# Fitting a minibinder to the helical face of an Hpt domain

The surface covered by this binder was a mostly helical face of an Hpt domain-containing protein from an unclassified Thauera. It offered a stretch of hydrophobic side chains, bordered by polar and charged ones.

Target: MAYDKPAHFDPEPLLDDLRGNAGVLASILAVYGPWHADTVSRLRASAAGTDSDATRRLAHTICGALSQFHARQAVALGRALESHCRDNPAGAARTAELIDALIIELEALKSEIEAYVEHHKT

Starting binder, 63 residues: SKEKEEKIKKLKELMKDAVEREAASPGGSPARVELAEEFLRIIKENPDLIGVLRKFFRAILNQ

A model of the two together, with the target as the first chain:
Amino acid sequence: MAYDKPAHFDPEPLLDDLRGNAGVLASILAVYGPWHADTVSRLRASAAGTDSDATRRLAHTICGALSQFHARQAVALGRALESHCRDNPAGAARTAELIDALIIELEALKSEIEAYVEHHKT
Amino acid sequence: SKEKEEKIKKLKELMKDAVEREAASPGGSPARVELAEEFLRIIKENPDLIGVLRKFFRAILNQ
């Protein structure tokens, strides 16, 4: 293990599934960029609206994707958002707080994934 | 192998459907079309990894 493990995601389970093919890992991690841009846009639109069930469904979908990156912190925030929207649909202030927290984590994850991909390109 | 080719064909159809839905949607995203095309390229280059790649792409493309 020559490189420090990322703090915001775990590349090892996916690398193991790819039979150690670091090039393929870098290629699939790079799709996080376009996914991130689309996802943050959808989260900001959700925060501007009042449809708690739509926000819940979005959070559920986001968690599914984030689990593939093994991004435990982001998944936990997505699950918290999903549960809140399900259990307290009128709680708009808390929904906005959770969306903000999730976006901040998604930005940290983006930076770390980009650094990881760049480190393993050369 | 014939099994790998069949899995790739099914995944291509799934991704083509996803691209068509995004292109037809008023809220559709060019980023998601780009994602689908990139996943198809990676699968074509790495057909022996299609099981892992299919699982990953279905989650990312919200399928």
């Amino acid at each position: 293990m020559a490189y420090d493990k990322p703090a915001h995601f775990d590349p090892e389970p996916l690398l193991d599934d790819l039979r150690g093919n670091a090039g393929v890992l870098a290629s699939i991690l790079a799709v996080y960029g376009p996914w991130h841009a689309d996802t943050v846009s959808r989260l900001r639109a959700s925060a501007a609206g009042t449809d708690s069930d739509a926000t819940r469904r979005l959070a559920h979908t986001i968690c599914g994707a984030l689990s593939q990156f093994h991004a435990r912190q982001a998944v936990a925030l997505g699950r918290a958002l999903e549960s809140h929207c399900r259990d307290n649909p009128a709680g708009a202030a808390r929904t906005a707080e959770l969306i903000d927290a999730l976006i901040i984590e998604l930005e940290a994850l983006k930076s770390e994934i980009e650094a990881y991909v760049e480190h393993h390109k050369t | 192998s014939k099994e790998k080719e069949e899995k790739i064909k099914k995944l291509k159809e799934l991704m083509k459907d996803a691209v068509e839905r995004e292109a037809a949607s008023p809220g559709g995203s060019p980023a998601r079309v780009e994602l689908a095309e990139e996943f198809l390229r990676i699968i074509k280059e790495n057909p022996d990894l299609i099981g892992v790649l299919r699982k990953f792409f279905r989650a990312i493309l919200n399928q």

The binder laid its second helix along the target's S27, I28, V31, P34, W35 and D38. Its third helix reached the target's L14, D17, L18, Q68 and F69. A script chose the changes, building each variant on the current lead, the best design up to that point. All the structures and binding effects described here were computed, and none was measured.

## R32→L, N46→Y and L49→R

In the starting binder, R32 formed a salt bridge with the target's D38, close to the target's like-charged R42. N46 grazed the target's N21 and V24, and L49 rested on its L18, R19 and V24.

The variant scored far below the start and had no reliable pose. Losing a salt bridge while bringing arginine near the target's R19 may have hurt, though the three changes could not be separated.

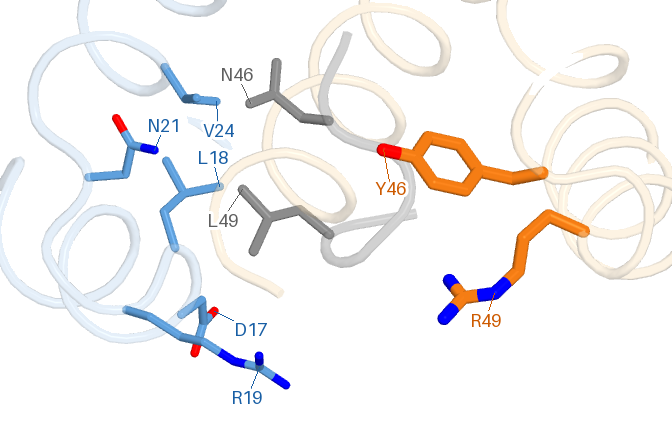
L49→R and N46→Y overlaid on the earlier pose near the target's L18, R19, N21 and V24, with old side chains gray, new ones orange and target residues blue. Here and below, any dashes link polar atoms that lie close in one sampled model; the text goes by what most predictions agree on, which may be fewer bonds.

## L35→F

The binder's L35, on the second helix, nestled against the target's V31, P34 and W35.

Phenylalanine was predicted to weaken binding, and the variant's placement became uncertain. A rigid aromatic ring was probably too bulky for this spot.

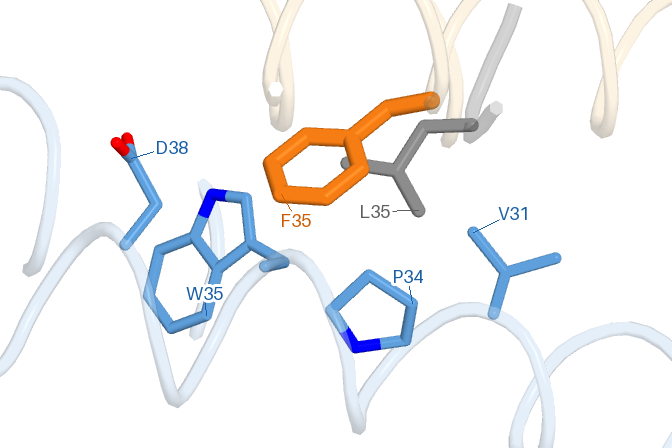
L35→F beside the target's V31, P34, W35 and D38.

## R32→K, E38→R and F56→Y

Here the binder's salt-bridging R32 changed along with E38, which only brushed the target's V31, and F56, which lay among the target's L14, I28, V31, Q68 and F69.

This combination scored below the current lead. K32 made no lasting contact, while R38 reached the target's V31 and P34. Y56 hydrogen-bonded to the target's D17 but lost V31 and F69, suggesting that the new polar contact came at the expense of hydrophobic packing.

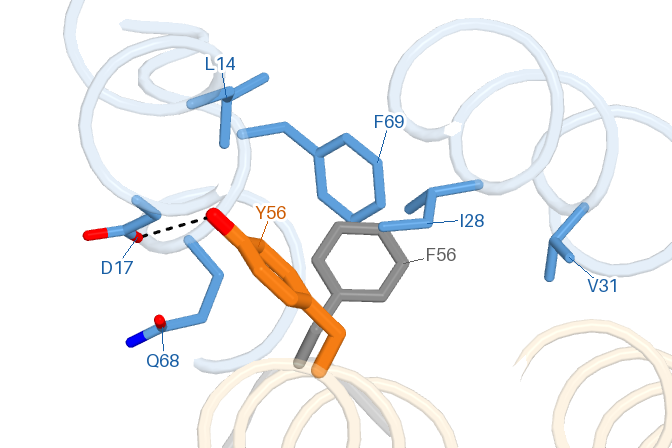
F56→Y among the target's L14, D17, I28, V31, Q68 and F69.

## A31→Q, R32→G and L53→F

Besides R32, this variant replaced two binder residues with marginal contacts: A31, near the target's P34 and D38, and L53, near its L18, V24 and I28.

Predicted binding weakened sharply, leaving no trustworthy pose. Glycine might have loosened the second helix, or the larger side chains might have crowded the interface.

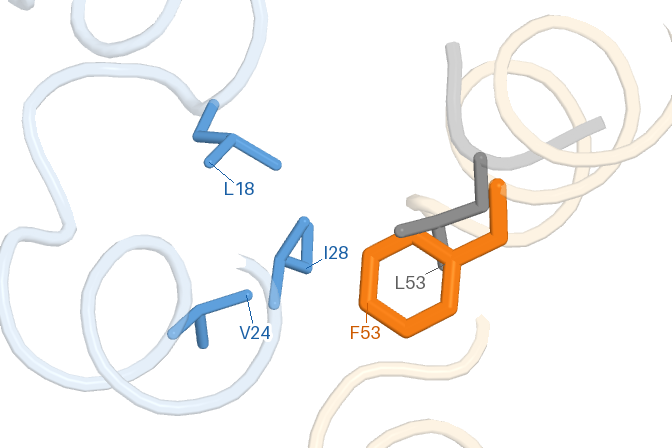
L53→F near the target's L18, V24 and I28.

## E38→M

The binder's E38 held a negative charge just within reach of the target's V31.

Methionine scored above it, and the variant became the current lead. M38 settled against the target's A30 and V31, and the binder's I60 also gained contact with V31. A flexible, nonpolar side chain presumably suited this greasy patch better than a carboxylate, which is costly to take out of water.

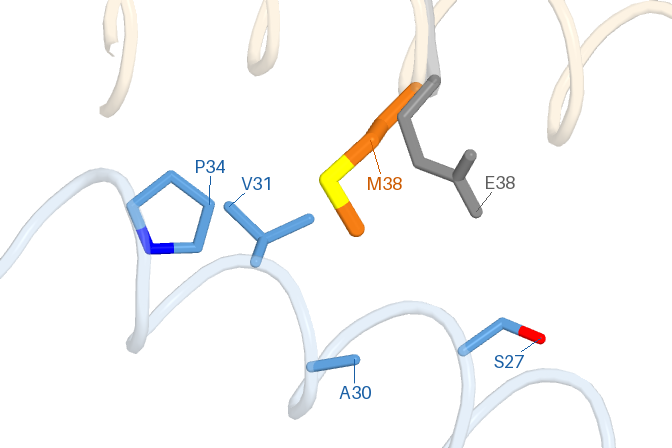
E38→M beside the target's S27, A30, V31 and P34.

## I60→M

On the binder's third helix, I60 touched the target's V31, W35, A65 and F69.

The variant scored level with the current lead and was not kept. M60 met the same partners, so the site seemed to accept either hydrophobic shape.

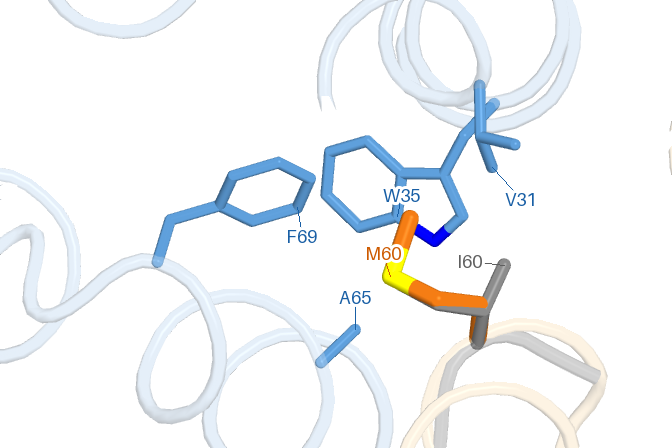
I60→M among the target's V31, W35, A65 and F69.

## K55→Q, F56→R and I60→E

The binder's K55 only skimmed the target's Q68, whereas F56 and I60 together covered a patch that included the target's L14, I28, V31, W35 and F69.

These changes were predicted to weaken binding greatly, and no dependable pose emerged. Putting two charges against so hydrophobic a surface was the likeliest cause.

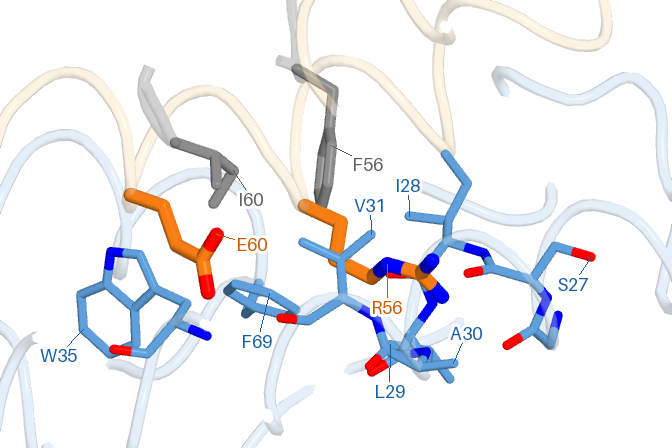
F56→R and I60→E overlaid on the earlier pose near the target's I28, V31, W35 and F69.

## L35→V, K55→R and I60→M

The binder's L35 and I60 both leaned on the target's V31 and W35, while K55 made only its faint contact with the target's Q68.

Together, the changes were predicted to strengthen binding, and all three passed into the current lead. R55 formed a salt bridge with the target's D17 and both packed against and hydrogen-bonded to Q68. V35 kept leucine's partners, M60 gained a backbone hydrogen bond with the target's W35, and the binder's R32 lost its salt bridge. Arginine's reach and multiple hydrogen-bond donors offered a plausible explanation, but its effect was not isolated.

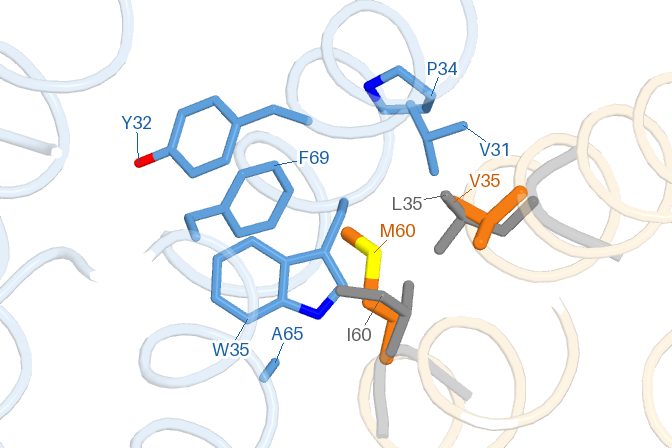
I60→M and L35→V around the target's V31, P34, W35 and F69.

## R32→H, F56→I and Q63→N

The binder's R32 now simply rested on the target's D38, still near R42. F56 contacted the target's L14, I28, Q68 and F69, and the terminal Q63 had no regular partner.

Predicted binding was essentially unchanged, so the current lead stayed. H32 hydrogen-bonded to the target's D38, I56 kept every partner but F69, and N63 remained free. In this combination, position 56 apparently could do without an aromatic ring.

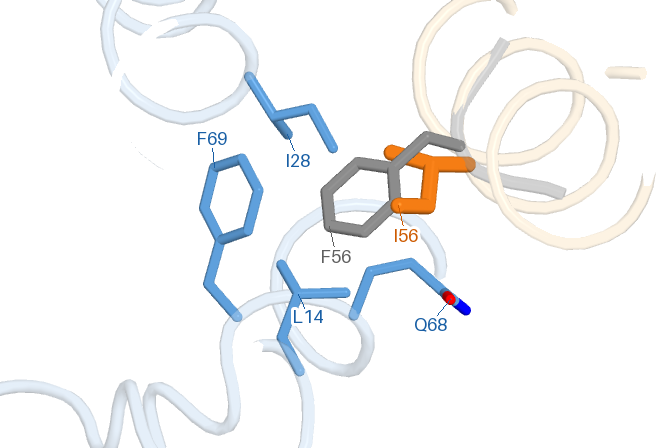
F56→I among the target's L14, I28, Q68 and F69.

## A31→D

The binder's small A31 sat against the target's P34.

Aspartate scored about the same and was not adopted. It touched the target's P34 and D38, and farther off, the binder's D48 gained a backbone hydrogen bond with the target's R19. Perhaps position 31 was exposed enough for water to soften the repulsion between two acids.

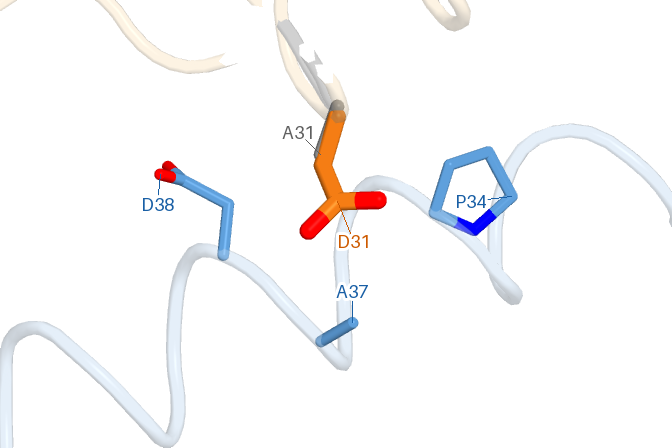
A31→D near the target's P34, A37 and D38.

## A31→I, E34→I and F39→K

The binder's A31 and E34 both touched the target's P34, and F39 lay against its V31.

The variant fell far below the current lead. Both isoleucines contacted the target's P34, and I31 reached W35, but the binder's V35 lost those same two partners. K39 found no stable contact. The added bulk may have displaced V35, while lysine was probably a poor substitute for a hydrophobic ring.

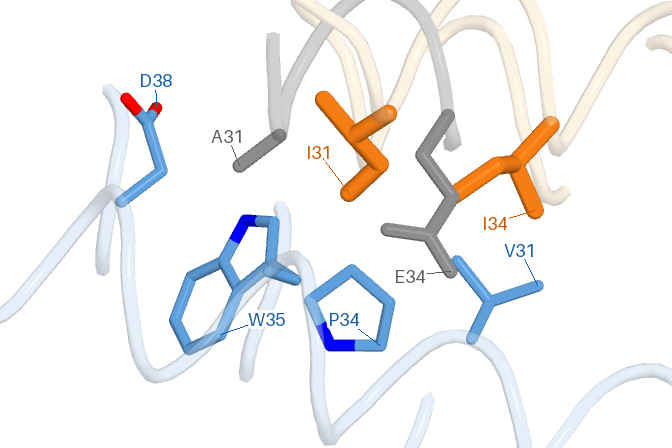
A31→I and E34→I beside the target's V31, P34, W35 and D38.

## R32→N, V35→Y and L53→T

In the current lead, R32 met the target's D38, V35 met its V31, P34 and W35, and L53 met its I28.

A large weakening of binding was predicted. N32 and T53 lost their hold on the target, and Y35 kept P34 and W35 but not V31. As with phenylalanine earlier, a ring at binder position 35 seemed a poor fit, although the other changes may have contributed.

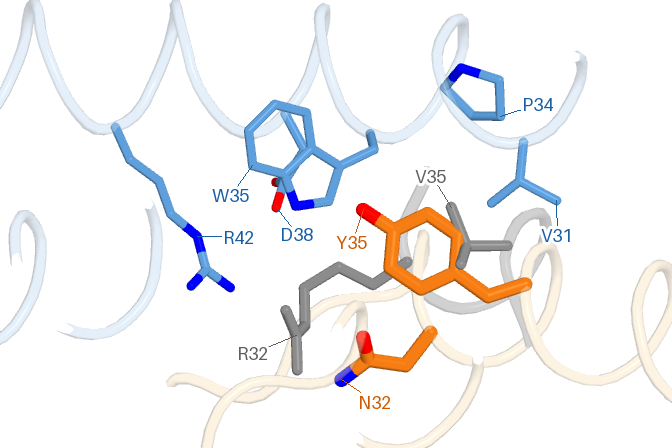
V35→Y and R32→N near the target's V31, P34, W35, D38 and R42.

## E34→R, M38→L and F56→I

The binder's E34 touched the target's P34, M38 spanned its A30, V31 and P34, and F56 occupied the patch around its L14 and F69.

The variant scored on a par with the current lead and was set aside. R34 still met the target's P34, L38 kept only V31, and I56 again lost F69. Keeping positions 38 and 56 hydrophobic may have mattered more than preserving every contact.

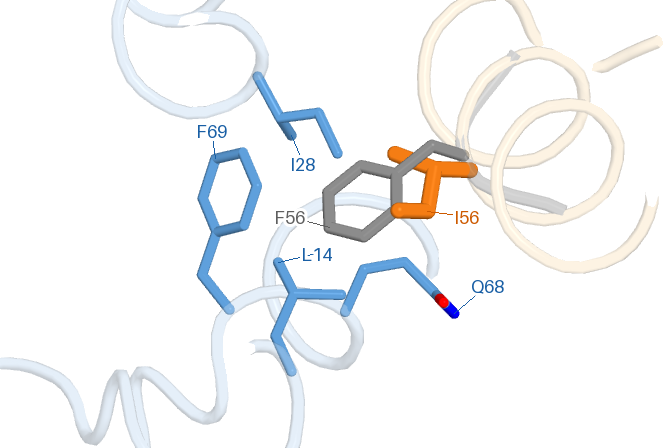
F56→I beside the target's L14, I28, Q68 and F69.

## V35→M, I42→Y and L49→E

The binder's V35 sat against the target's V31, P34 and W35, I42 against its S27 and I28, and L49 against its L18 and V24.

Predicted binding held steady, and the current lead remained. M35 kept valine's partners, while Y42 lost the target's I28 but hydrogen-bonded to the backbone of S27. E49 retained its packing and added a salt bridge with the target's R19. Gains and losses may have cancelled.

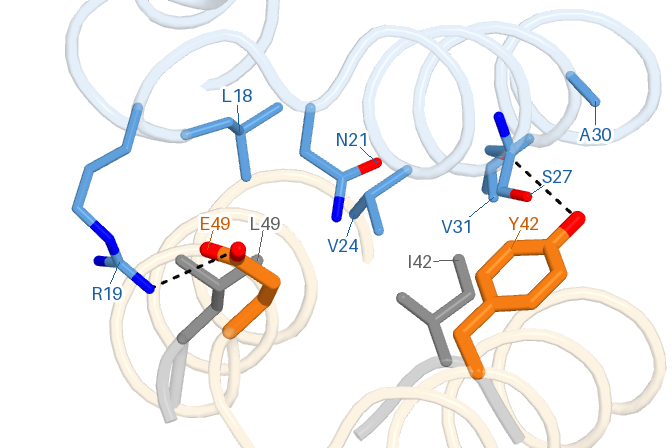
L49→E and I42→Y near the target's L18, R19, V24 and S27.

## L11→E, R32→H and F39→L

The binder's L11, on the first helix, had no consistent target contact. R32 lay on the target's D38 near R42, and F39 touched its V31.

This variant scored above the current lead and replaced it. E11 stayed off the interface, H32 only grazed the target's D38 and R42, and L39 kept V31. Largely neutral histidine may have eased repulsion from R42, but it had brought no net gain in an earlier combination, and the contacts did not settle the cause.

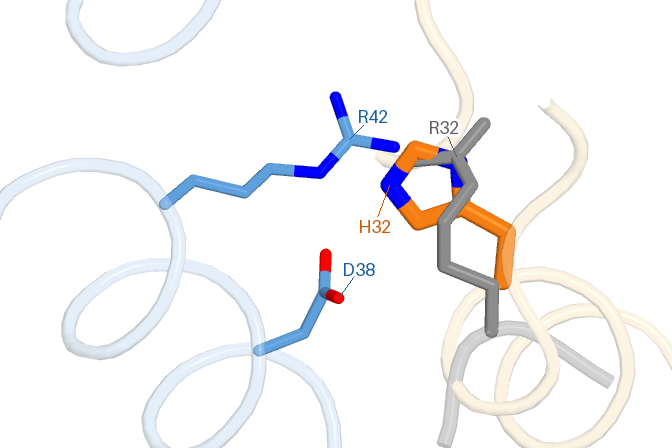
R32→H beside the target's D38 and R42.

## I42→R, L53→I and F56→S

The binder's I42, L53 and F56 all converged on the target's I28, with F56 also reaching its L14, Q68 and F69.

The variant scored far below the current lead and could not be placed with confidence. A charge at position 42 and a small polar serine at 56 probably stripped away much of the hydrophobic packing.

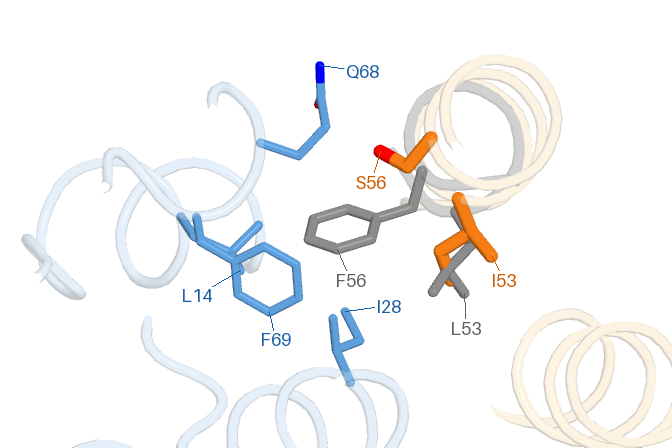
F56→S and L53→I overlaid on the earlier pose near the target's L14, I28, Q68 and F69.

## The resulting design and the target's preferences

The best design carried L11→E, R32→H, L35→V, E38→M, F39→L, K55→R and I60→M. It scored far above the start, with a confidently predicted interface.

Final binder: SKEKEEKIKKEKELMKDAVEREAASPGGSPAHVEVAEMLLRIIKENPDLIGVLRRFFRAMLNQ

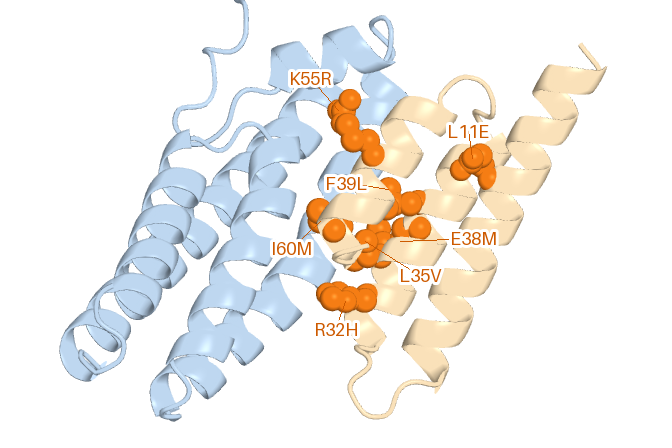
The whole final complex, with the target pale blue, the binder pale orange and the side chains that differ from the start as orange spheres.

The predictions favored a continuous hydrophobic face across the binder's second and third helices. Binder position 35 suited an aliphatic side chain against the target's V31, P34 and W35. Methionine at 38, over the target's A30 and V31, gave the only gain traced to a single change, with leucine at 39 alongside it. The binder's I42 and L53 covered the target's I28, while L49 and V52 covered L18. Position 56 accepted phenylalanine or isoleucine near the target's L14, and 60 accepted isoleucine or methionine against its W35 and F69.

Polar contacts were best placed at the rim, where the binder's R55 engaged the target's D17 and Q68. The starting salt bridge to the target's D38 was dispensable. The predictions argued against aromatic rings at binder position 35 and, from combined changes only, against lysine at 39, arginine at 42, polar side chains at 53 or 56, and a charge at 60.